A patch of protein surface where lysines and glutamates sit among hydrophobic side chains poses a double problem: a binder has to cover the greasy parts without stranding a charge away from water. The target here, the eukaryotic N-terminal methionine Nα-acetyltransferase NatC, presents such a patch across helices, strands and loops.

The target sequence, which may be one domain of the protein: MPEITYAPYTPTLEPSQLESIRTLISSDLSEPYSIYVYRYFLYQWGDLCYMAMSEDKMIGVVVSKLETHRGGPLRGYIAMLAVKQEYRGRGIATNLVKMAIKAMIERDADEVALETEITNTAAMRLYEGLGFLRSKRLHRYYLNGNSAFRLVLPLKSQVPAHAHGRGYLEEGEDEEGCCGHDHEHGEGGHEHVH

The starting binder, a nanobody (VHH): QLQLVESGGGLVQPGGSLRLSCEASGFTSGILKTGWYRQAPGKQRELVAFIFRSGRTNYADSVKGRFTISRDNAKNTVYLQMNSLRPEDTAIYYCAADSIYRPGDGLYWGKGTPVTVSS

In silico complex, binder last:
Amino acid sequence: MPEITYAPYTPTLEPSQLESIRTLISSDLSEPYSIYVYRYFLYQWGDLCYMAMSEDKMIGVVVSKLETHRGGPLRGYIAMLAVKQEYRGRGIATNLVKMAIKAMIERDADEVALETEITNTAAMRLYEGLGFLRSKRLHRYYLNGNSAFRLVLPLKSQVPAHAHGRGYLEEGEDEEGCCGHDHEHGEGGHEHVH
Amino acid sequence: QLQLVESGGGLVQPGGSLRLSCEASGFTSGILKTGWYRQAPGKQRELVAFIFRSGRTNYADSVKGRFTISRDNAKNTVYLQMNSLRPEDTAIYYCAADSIYRPGDGLYWGKGTPVTVSS
């Protein structure tokens, strides 16, 4: 039984790792991201990006960043998560997400955020099972007209105004990607599969 | 390593109350949620309640309104207050936690504390 190993993105192996990541993620997307989007994340936050390997073949990846959100909290952001279909159901996506969150906690992050389609039942189960809360519903967020949830995982104690025991945080305002990443190539979101 | 130690189990009459404690030690800063499962003889282990890092709680339908999960972060301890106990609540109660340091979907488990509800 081949063992699954995990490693962070290594800039010295670009373009090989970049191309592998691009190929893996593009196979799960209805609209591919430009190479610029991948470079934006990997050049600045490669140490927050992790790969799952089987027999030297990349079979899963998480792409993320960490930056101050609108002058407020230090926010981790999970931009992309993919696991090859034949490797799903083994907890690989969960482990990749945990590795990213661990790296963000080590860097004193206040929270982690992401968006996913409201109909992506697998992603919703994964993230809500880790404690992510539905922060905002984003109407017709994707070009295909699909709505998204913004999910937020608080990493530190929160004041009640941000959370209140019914499974939703307060109604959020539009807090989308004004924080400087440009993967709004056609307003496509990212796909989260596990 | 994360270790979980349960206490507070025992024998109680129907309608009575017990409070279970789960003290966590080791890498407690990586805990994402902590909670309780129970296993009655001849039955599968079932979820009772969780409390998430954020403070959000989740309960099995069979215990809603009777059981309350809470947390004391200063003591790294999670409590399960069990009120209006019934004979069908008889089980071994296990503390469980998900941690960022545990790969995949697995949980850390305590050794369990028995609860018996009978007259």
């Amino acid at each position: 039984m081949p063992e699954i190993t995990y490693a962070p993105y290594t800039p010295t192996l670009e373009p090989s790792q970049l191309e592998s990541i691009r190929t893996l993620i593009s196979s799960d997307l209805s609209e591919p991201y430009s190479i610029y989007v991948y470079r934006y994340f990997l050049y600045q936050w490669g140490d927050l990006c992790y790969m799952a390997m089987s027999e030297d073949k990349m079979i899963g990846v998480v792409v993320s960043k960490l930056e101050t959100h609108r002058g407020g909290p230090l926010r981790g952001y999970i931009a992309m998560l993919a696991v090859k279909q034949e490797y799903r159901g083994r907890g690989i996506a969960t482990n990749l997400v945990k590795m990213a969150i661990k790296a963000m906690i080590e860097r004193d992050a206040d929270e982690v955020a992401l968006e996913t389609e409201i109909t992506n039942t697998a992603a919703m189960r994964l993230y809500e099972g880790l404690g992510f809360l539905r922060s905002k519903r984003l109407h017709r967020y994707y070009l295909n007209g699909n709505s998204a949830f913004r999910l937020v995982l608080p990493l530190k104690s929160q004041v009640p105004a941000h959370a209140h025991g019914r499974g939703y945080l307060e109604e959020g305002e539009d807090e989308e990607g004004c924080c400087g990443h440009d993967h709004e190539h056609g307003e496509g979101g990212h796909e989260h599969v596990h | 390593q994360l270790q979980l130690v349960e206490s507070g189990g025992g024998l109680v009459q129907p309608g009575g109350s017990l409070r279970l404690s789960c003290e966590a030690s080791g890498f407690t800063s990586g805990i994402l949620k902590t909670g309780w499962y129970r296993q009655a003889p001849g039955k599968q282990r079932e979820l009772v309640a969780f409390i998430f890092r954020s403070g959000r709680t989740n309960y099995a339908d069979s215990v809603k309104g009777r059981f309350t999960i809470s947390r004391d972060n200063a003591k790294n301890t999670v409590y399960l207050q069990m009120n209006s106990l019934r004979p069908e609540d008889t089980a071994i109660y296990y503390c469980a936690a998900d941690s960022i340091y545990r790969p995949g979907d697995g949980l850390y488990w305590g050794k369990g504390t028995p609860v018996t509800v009978s007259s």

All structures and outcomes here are computed from predicted interfaces, not measured. Residues are numbered sequentially along each chain, not by an antibody scheme, and CDR1, CDR2 and CDR3 are the nanobody's binding loops. Each variant is made from, and compared with, the best design so far, called the baseline.

## Variant 1: K33R

Binder K33, in CDR1, hydrogen-bonds to the backbone of target G129. For K33R, the model expects binding to fall sharply, and it cannot place the binder reliably. Arginine keeps the charge, so its longer reach and broader tip are the likely trouble. K33 stays.

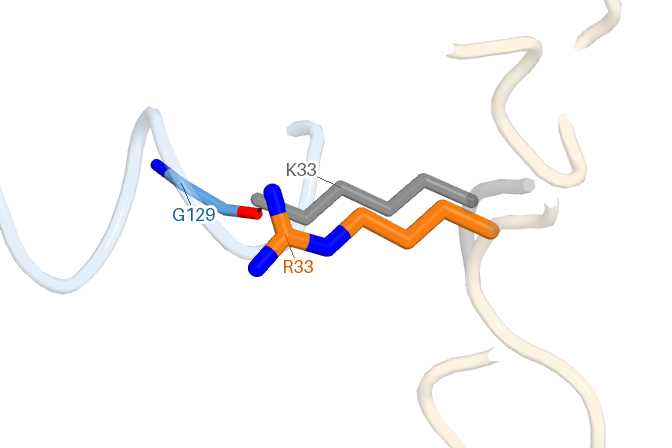
K33R beside target G129, with the old side chain gray, the new one orange and the target blue. Only one of the repeated predictions is pictured each time, with dashes for its possible hydrogen bonds; the description keeps to bonds found in a majority of the models.

## Variant 2: D98G

Binder D98, in CDR3, forms a salt bridge with target K98. Carrying D98G, the binder is predicted to attach far less firmly. No dependable arrangement emerges, plausibly because glycine leaves the target lysine without its countercharge. D98 stays.

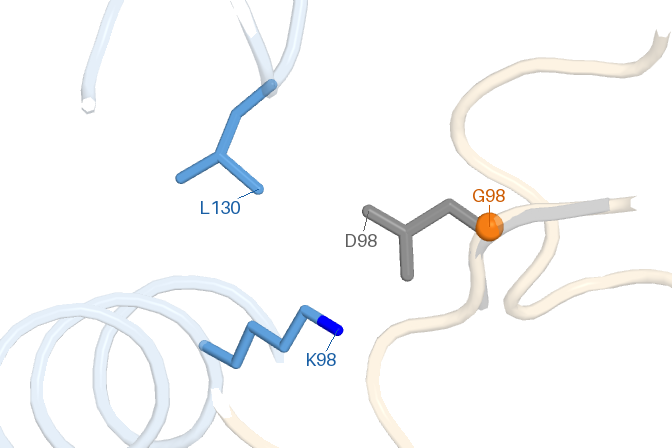
D98G laid onto the earlier pose, near target K98 and L130.

## Variant 3: I100V

Binder I100, in CDR3, rests against K98, I101 and K102 on a target helix. The I100V variant is predicted to bind more tightly, and it becomes the baseline.

Valine, one carbon smaller, touches target I101, K102 and I105. Binder L32, F52 and S54 gain contacts with target L130, G129 and L133 respectively, while binder D105 loses its hydrogen bond to target T94. The smaller side chain may let the other loops settle closer.

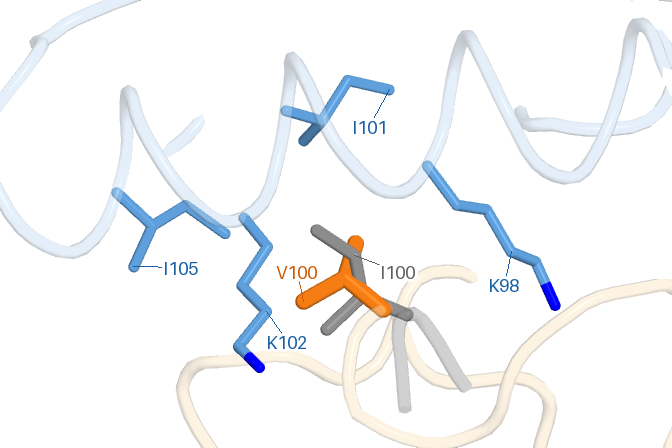
I100V among target K98, I101, K102 and I105.

## Variant 4: P103Q

Binder P103, in CDR3, only grazes target N95. With P103Q included, the binder is expected to underperform the baseline badly, and its position becomes uncertain. So faint a contact does not explain this, but proline's ring may hold the loop in shape. P103 stays.

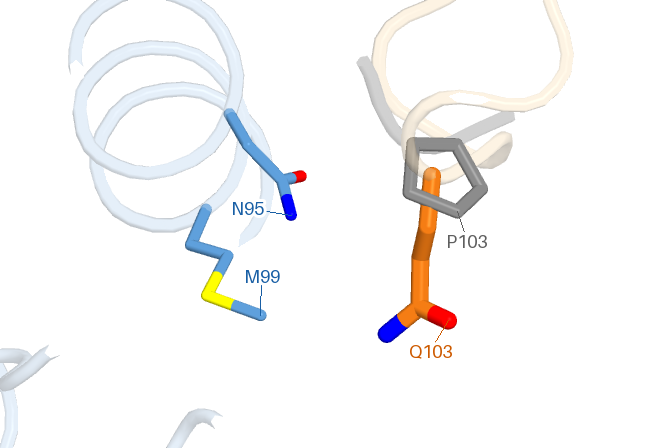
P103Q laid onto the earlier pose, near target N95 and M99.

## Variant 5: D98Y

Tyrosine replaces binder D98, the salt-bridge partner of target K98. For D98Y, the model expects binding to drop steeply, and it finds no convincing fit. A bulky, neutral ring apparently cannot stand in for a carboxylate. The change is dropped.

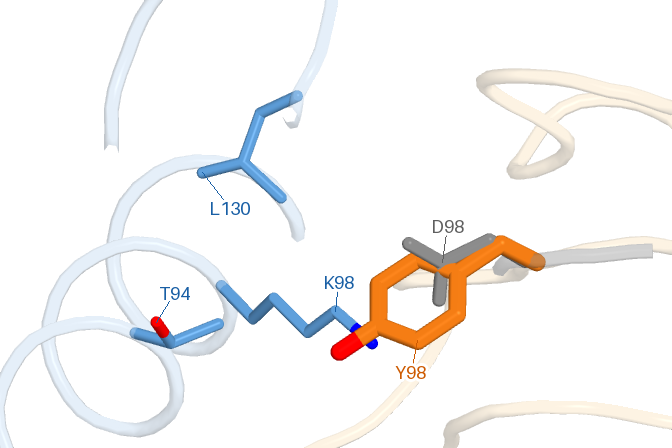
D98Y laid onto the earlier pose, near target T94, K98 and L130.

## Variant 6: V100P

Binder V100 lies against target I101, K102 and I105. Carrying V100P, the binder is predicted to hold on much less firmly, with no trustworthy placement. Proline is similar in size but restricts the backbone and removes its amide hydrogen, which may distort CDR3. V100 stays.

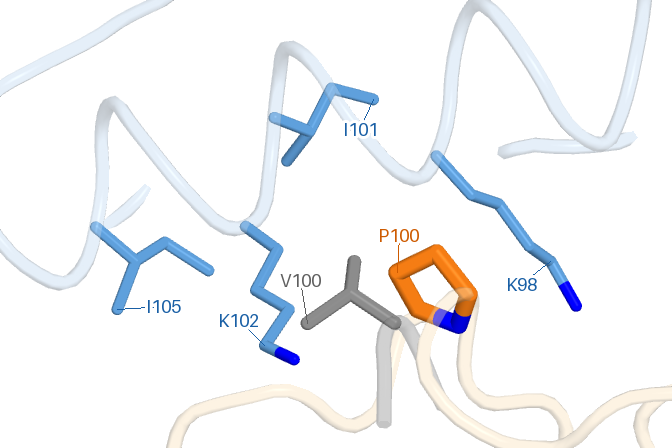
V100P laid onto the earlier pose, near target K98, I101, K102 and I105.

## Variant 7: R102K

Binder R102, in CDR3, hydrogen-bonds to target K98 through its own backbone. The R102K variant binds more tightly in the prediction and becomes the baseline, keeping I100V.

The backbone bond persists, while binder F52 loses contact with target G129 and binder G104 loses a backbone hydrogen bond to target N95. These contacts do not explain the gain. Perhaps the loop accommodates a side chain smaller than arginine more easily.

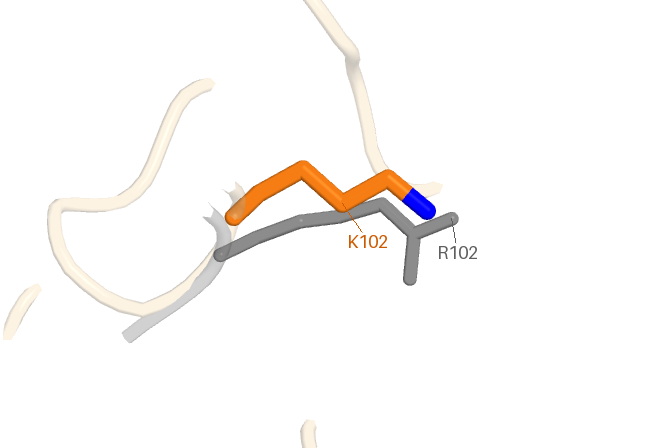
R102K, with no target residue close enough to draw.

## Variant 8: K102T

Binder K102 likewise reaches target K98 through its backbone. With K102T included, the binder is expected to track the baseline closely. Threonine makes the same bond, suggesting that this position needs no positive charge. The baseline keeps lysine.

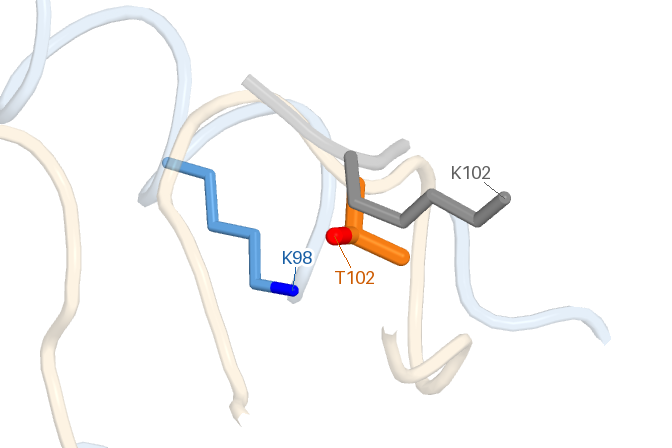
The binder's K102T change beside target K98.

## Variant 9: Y101F

Binder Y101, in CDR3, leans on target K102. For Y101F, the model expects binding to fall. Phenylalanine preserves that contact, so the cause is unclear, though the missing hydroxyl may matter beside the charged target E106. Y101 stays.

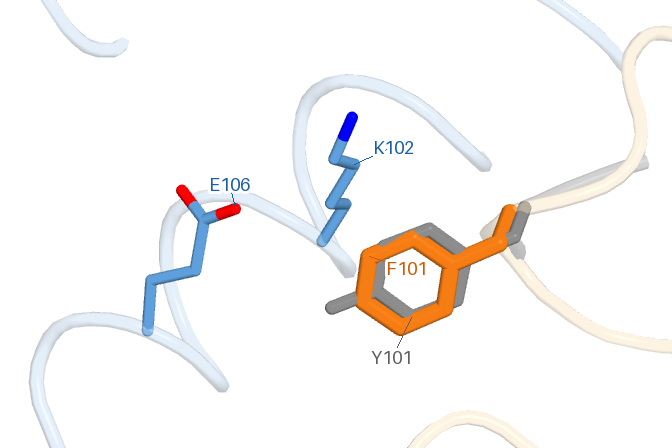
Y101F beside target K102 and E106.

## Variant 10: V100I

Binder V100, touching target I101, K102 and I105, returns to its starting identity. Carrying V100I, the binder is predicted to attach less firmly, so valine stays.

Isoleucine trades target I105 for K98, and binder G104 and D105 regain hydrogen bonds to target N95 and T94. However, binder L32, R53 and S54 lose their packing against target L130, L155 and P154. One extra carbon seems to favor CDR3 contacts at the other loops' expense.

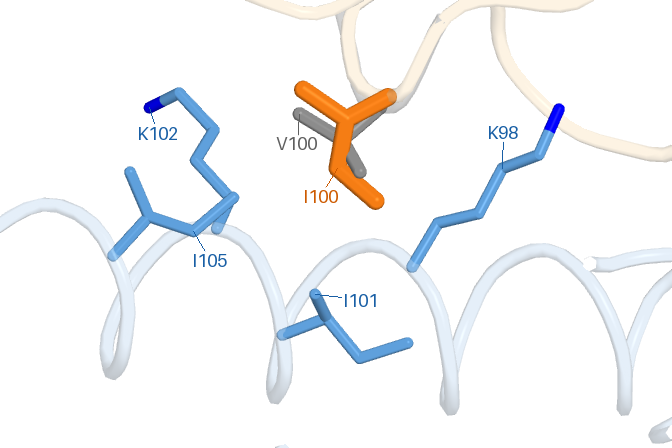
V100I among target K98, I101, K102 and I105.

## Variant 11: G106E

Binder G106, in CDR3, just brushes target K98. The G106E variant is computed to bind about as tightly as the baseline. Glutamate also stays at the margin, forming no salt bridge, and binder S54 loses contact with target P154. An opposite charge probably helps only when well positioned. G106 stays.

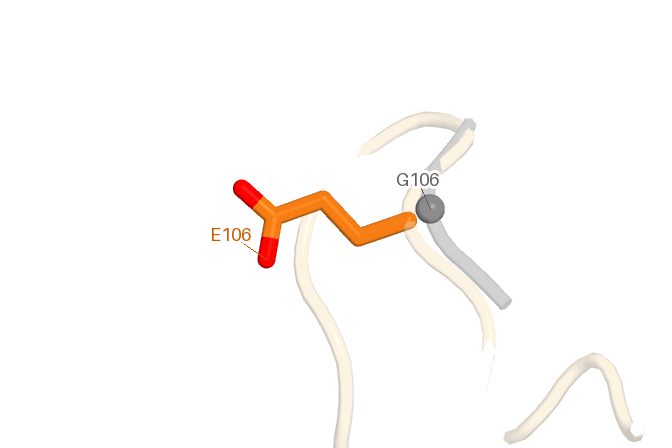
G106E, with no target residue near enough to show.

## Variant 12: S99Y

The backbone of binder S99, in CDR3, hydrogen-bonds to target K98. With S99Y included, the binder is expected to underperform the baseline. The bond gives way to a glancing contact, perhaps because the large ring pushes the backbone out of line. S99 stays.

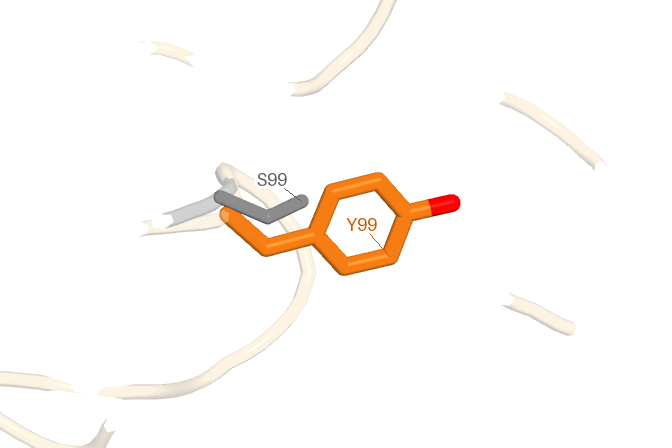
S99Y, with no target residue within drawing range.

## Variant 13: D98N

Binder D98, paired with target K98, becomes its neutral amide. For D98N, the model expects binding to fall a long way, and it settles on no reliable complex. Asparagine nearly matches aspartate in shape, which points to charge as the important property. D98 stays.

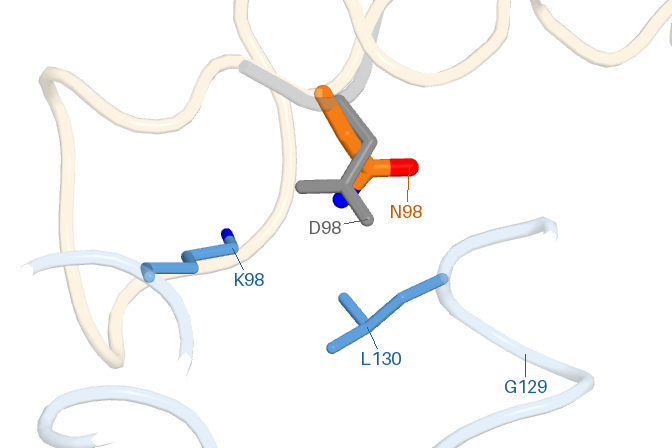
D98N laid onto the earlier pose, near target K98, G129 and L130.

## Variant 14: D98V

A branched hydrophobic residue now replaces binder D98 opposite target K98. Carrying D98V, the binder is predicted to attach far more weakly. Valine makes no consistent target contact, the binder shifts, and its F52 leaves target L130. The salt bridge probably helps orient the whole nanobody, and it is retained.

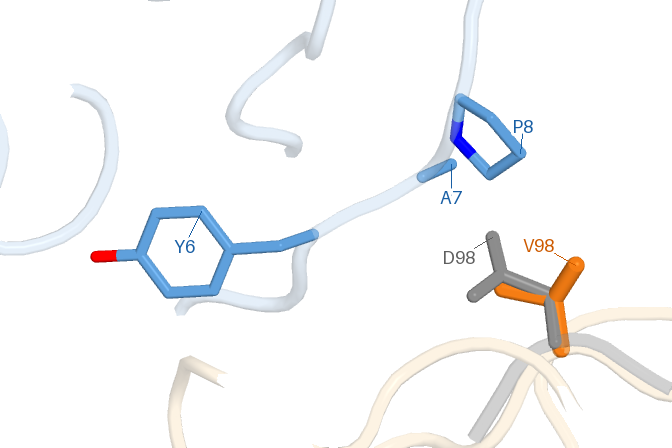
D98V, with the old binder laid onto the new pose and target Y6, A7 and P8 drawn.

## Variant 15: F52I

Binder F52, in CDR2, covers target L130 and G131. The F52I variant is predicted to bind less tightly than the baseline. Isoleucine touches only target G131, suggesting that it takes the broad ring to span both. F52 stays.

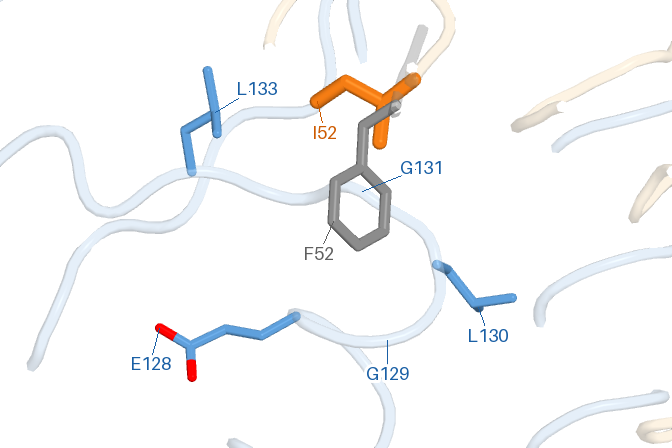
F52I beside target E128, G129, L130, G131 and L133.

## Variant 16: R53I

Binder R53, in CDR2, lies against target L155 and hydrogen-bonds to its backbone. With R53I included, the binder is expected to outbind the baseline, and the change is carried forward.

Isoleucine gives up the hydrogen bond but nestles against target L155 and S157. Binder Y101 gains a hydrogen bond to target E106, and the backbone of binder G104 regains one to target N95. A hydrophobic group is probably cheaper to bury beside leucine than a charged one, though the distant bonds may contribute too.

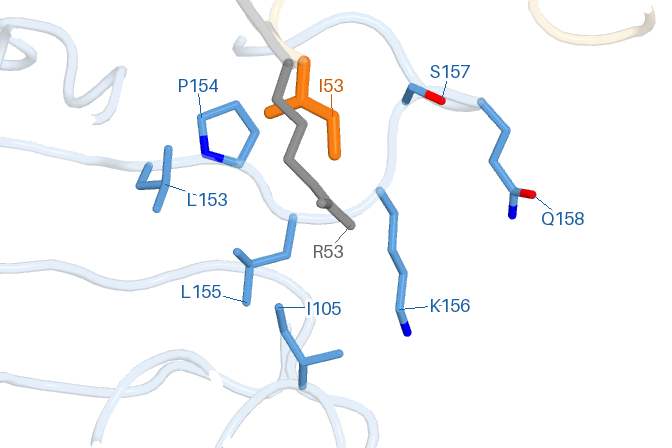
R53I near target I105 and the stretch from L153 to Q158.

## Variant 17: S99K

Lysine replaces binder S99, whose backbone bonds to target K98. For S99K, the model expects binding to fall sharply, so serine stays.

The bond disappears and the binder shifts. Its R56 hydrogen-bonds to the backbone of target G131 and its P103 meets target Y6 and N95, but its F52, I53 and V100 lose target L130, S157 and I101 respectively. Bulk may hurt, as with tyrosine, and repulsion from target K98 may add to the cost.

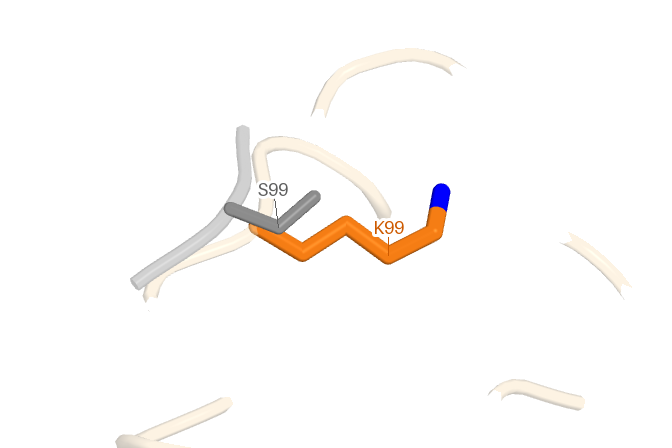
S99K, with no target residue close enough to draw.

## Variant 18: G104E

Binder G104, in CDR3, makes backbone hydrogen bonds to target N95 and K98. Carrying G104E, the binder is predicted to attach less firmly. Glutamate rests against target G91 and N95, but both bonds vanish. Glycine probably permits a close approach that a side chain obstructs, and it stays.

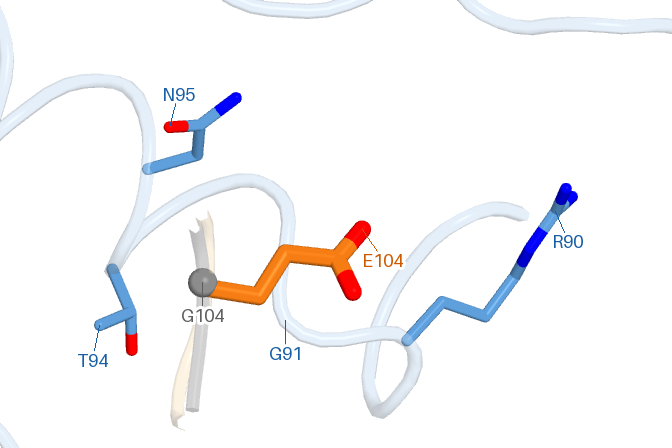
G104E near target R90, G91, T94 and N95.

## The resulting design

The best design is I100V+R102K+R53I. It is predicted to bind far better than the start, and its interface is modelled with confidence.

Its sequence: QLQLVESGGGLVQPGGSLRLSCEASGFTSGILKTGWYRQAPGKQRELVAFIFISGRTNYADSVKGRFTISRDNAKNTVYLQMNSLRPEDTAIYYCAADSVYKPGDGLYWGKGTPVTVSS

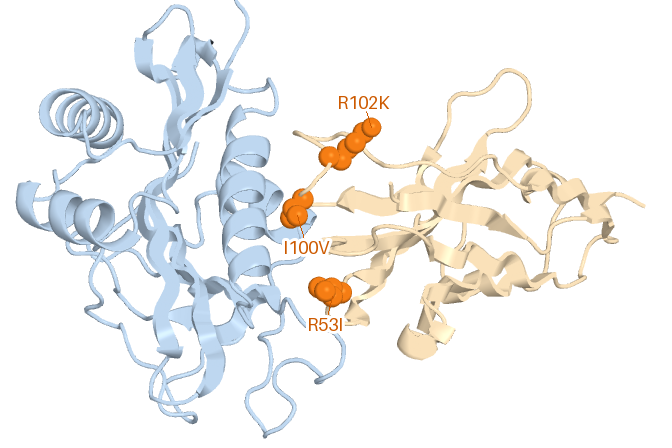
The whole final complex, with the target pale blue, the binder pale orange and the side chains changed by I100V+R102K+R53I as orange spheres.

## What this target wants

The predictions favor a binder organized around target K98. Binder D98 supplies the countercharge, while the backbones of binder positions 99, 102 and 104 supply hydrogen bonds. That loop does best with a small serine at 99, proline at 103 and glycine at 104. Lysine and threonine serve about equally at binder 102, and 106 tolerates glutamate.

Around this polar center, the predictions favor hydrophobic groups of well-matched size: binder V100 against target I101 and I105, binder F52 across target L130 and G131, and binder I53 beside target L155. They also favor keeping binder K33 for the backbone of target G129, and binder Y101 for target K102 and E106.

On the binder, the predictions argue against losing the charge at 98, enlarging 33, 99, 100 or 104, adding proline at 100 or removing it at 103, and giving up the ring at 52 or the hydroxyl at 101.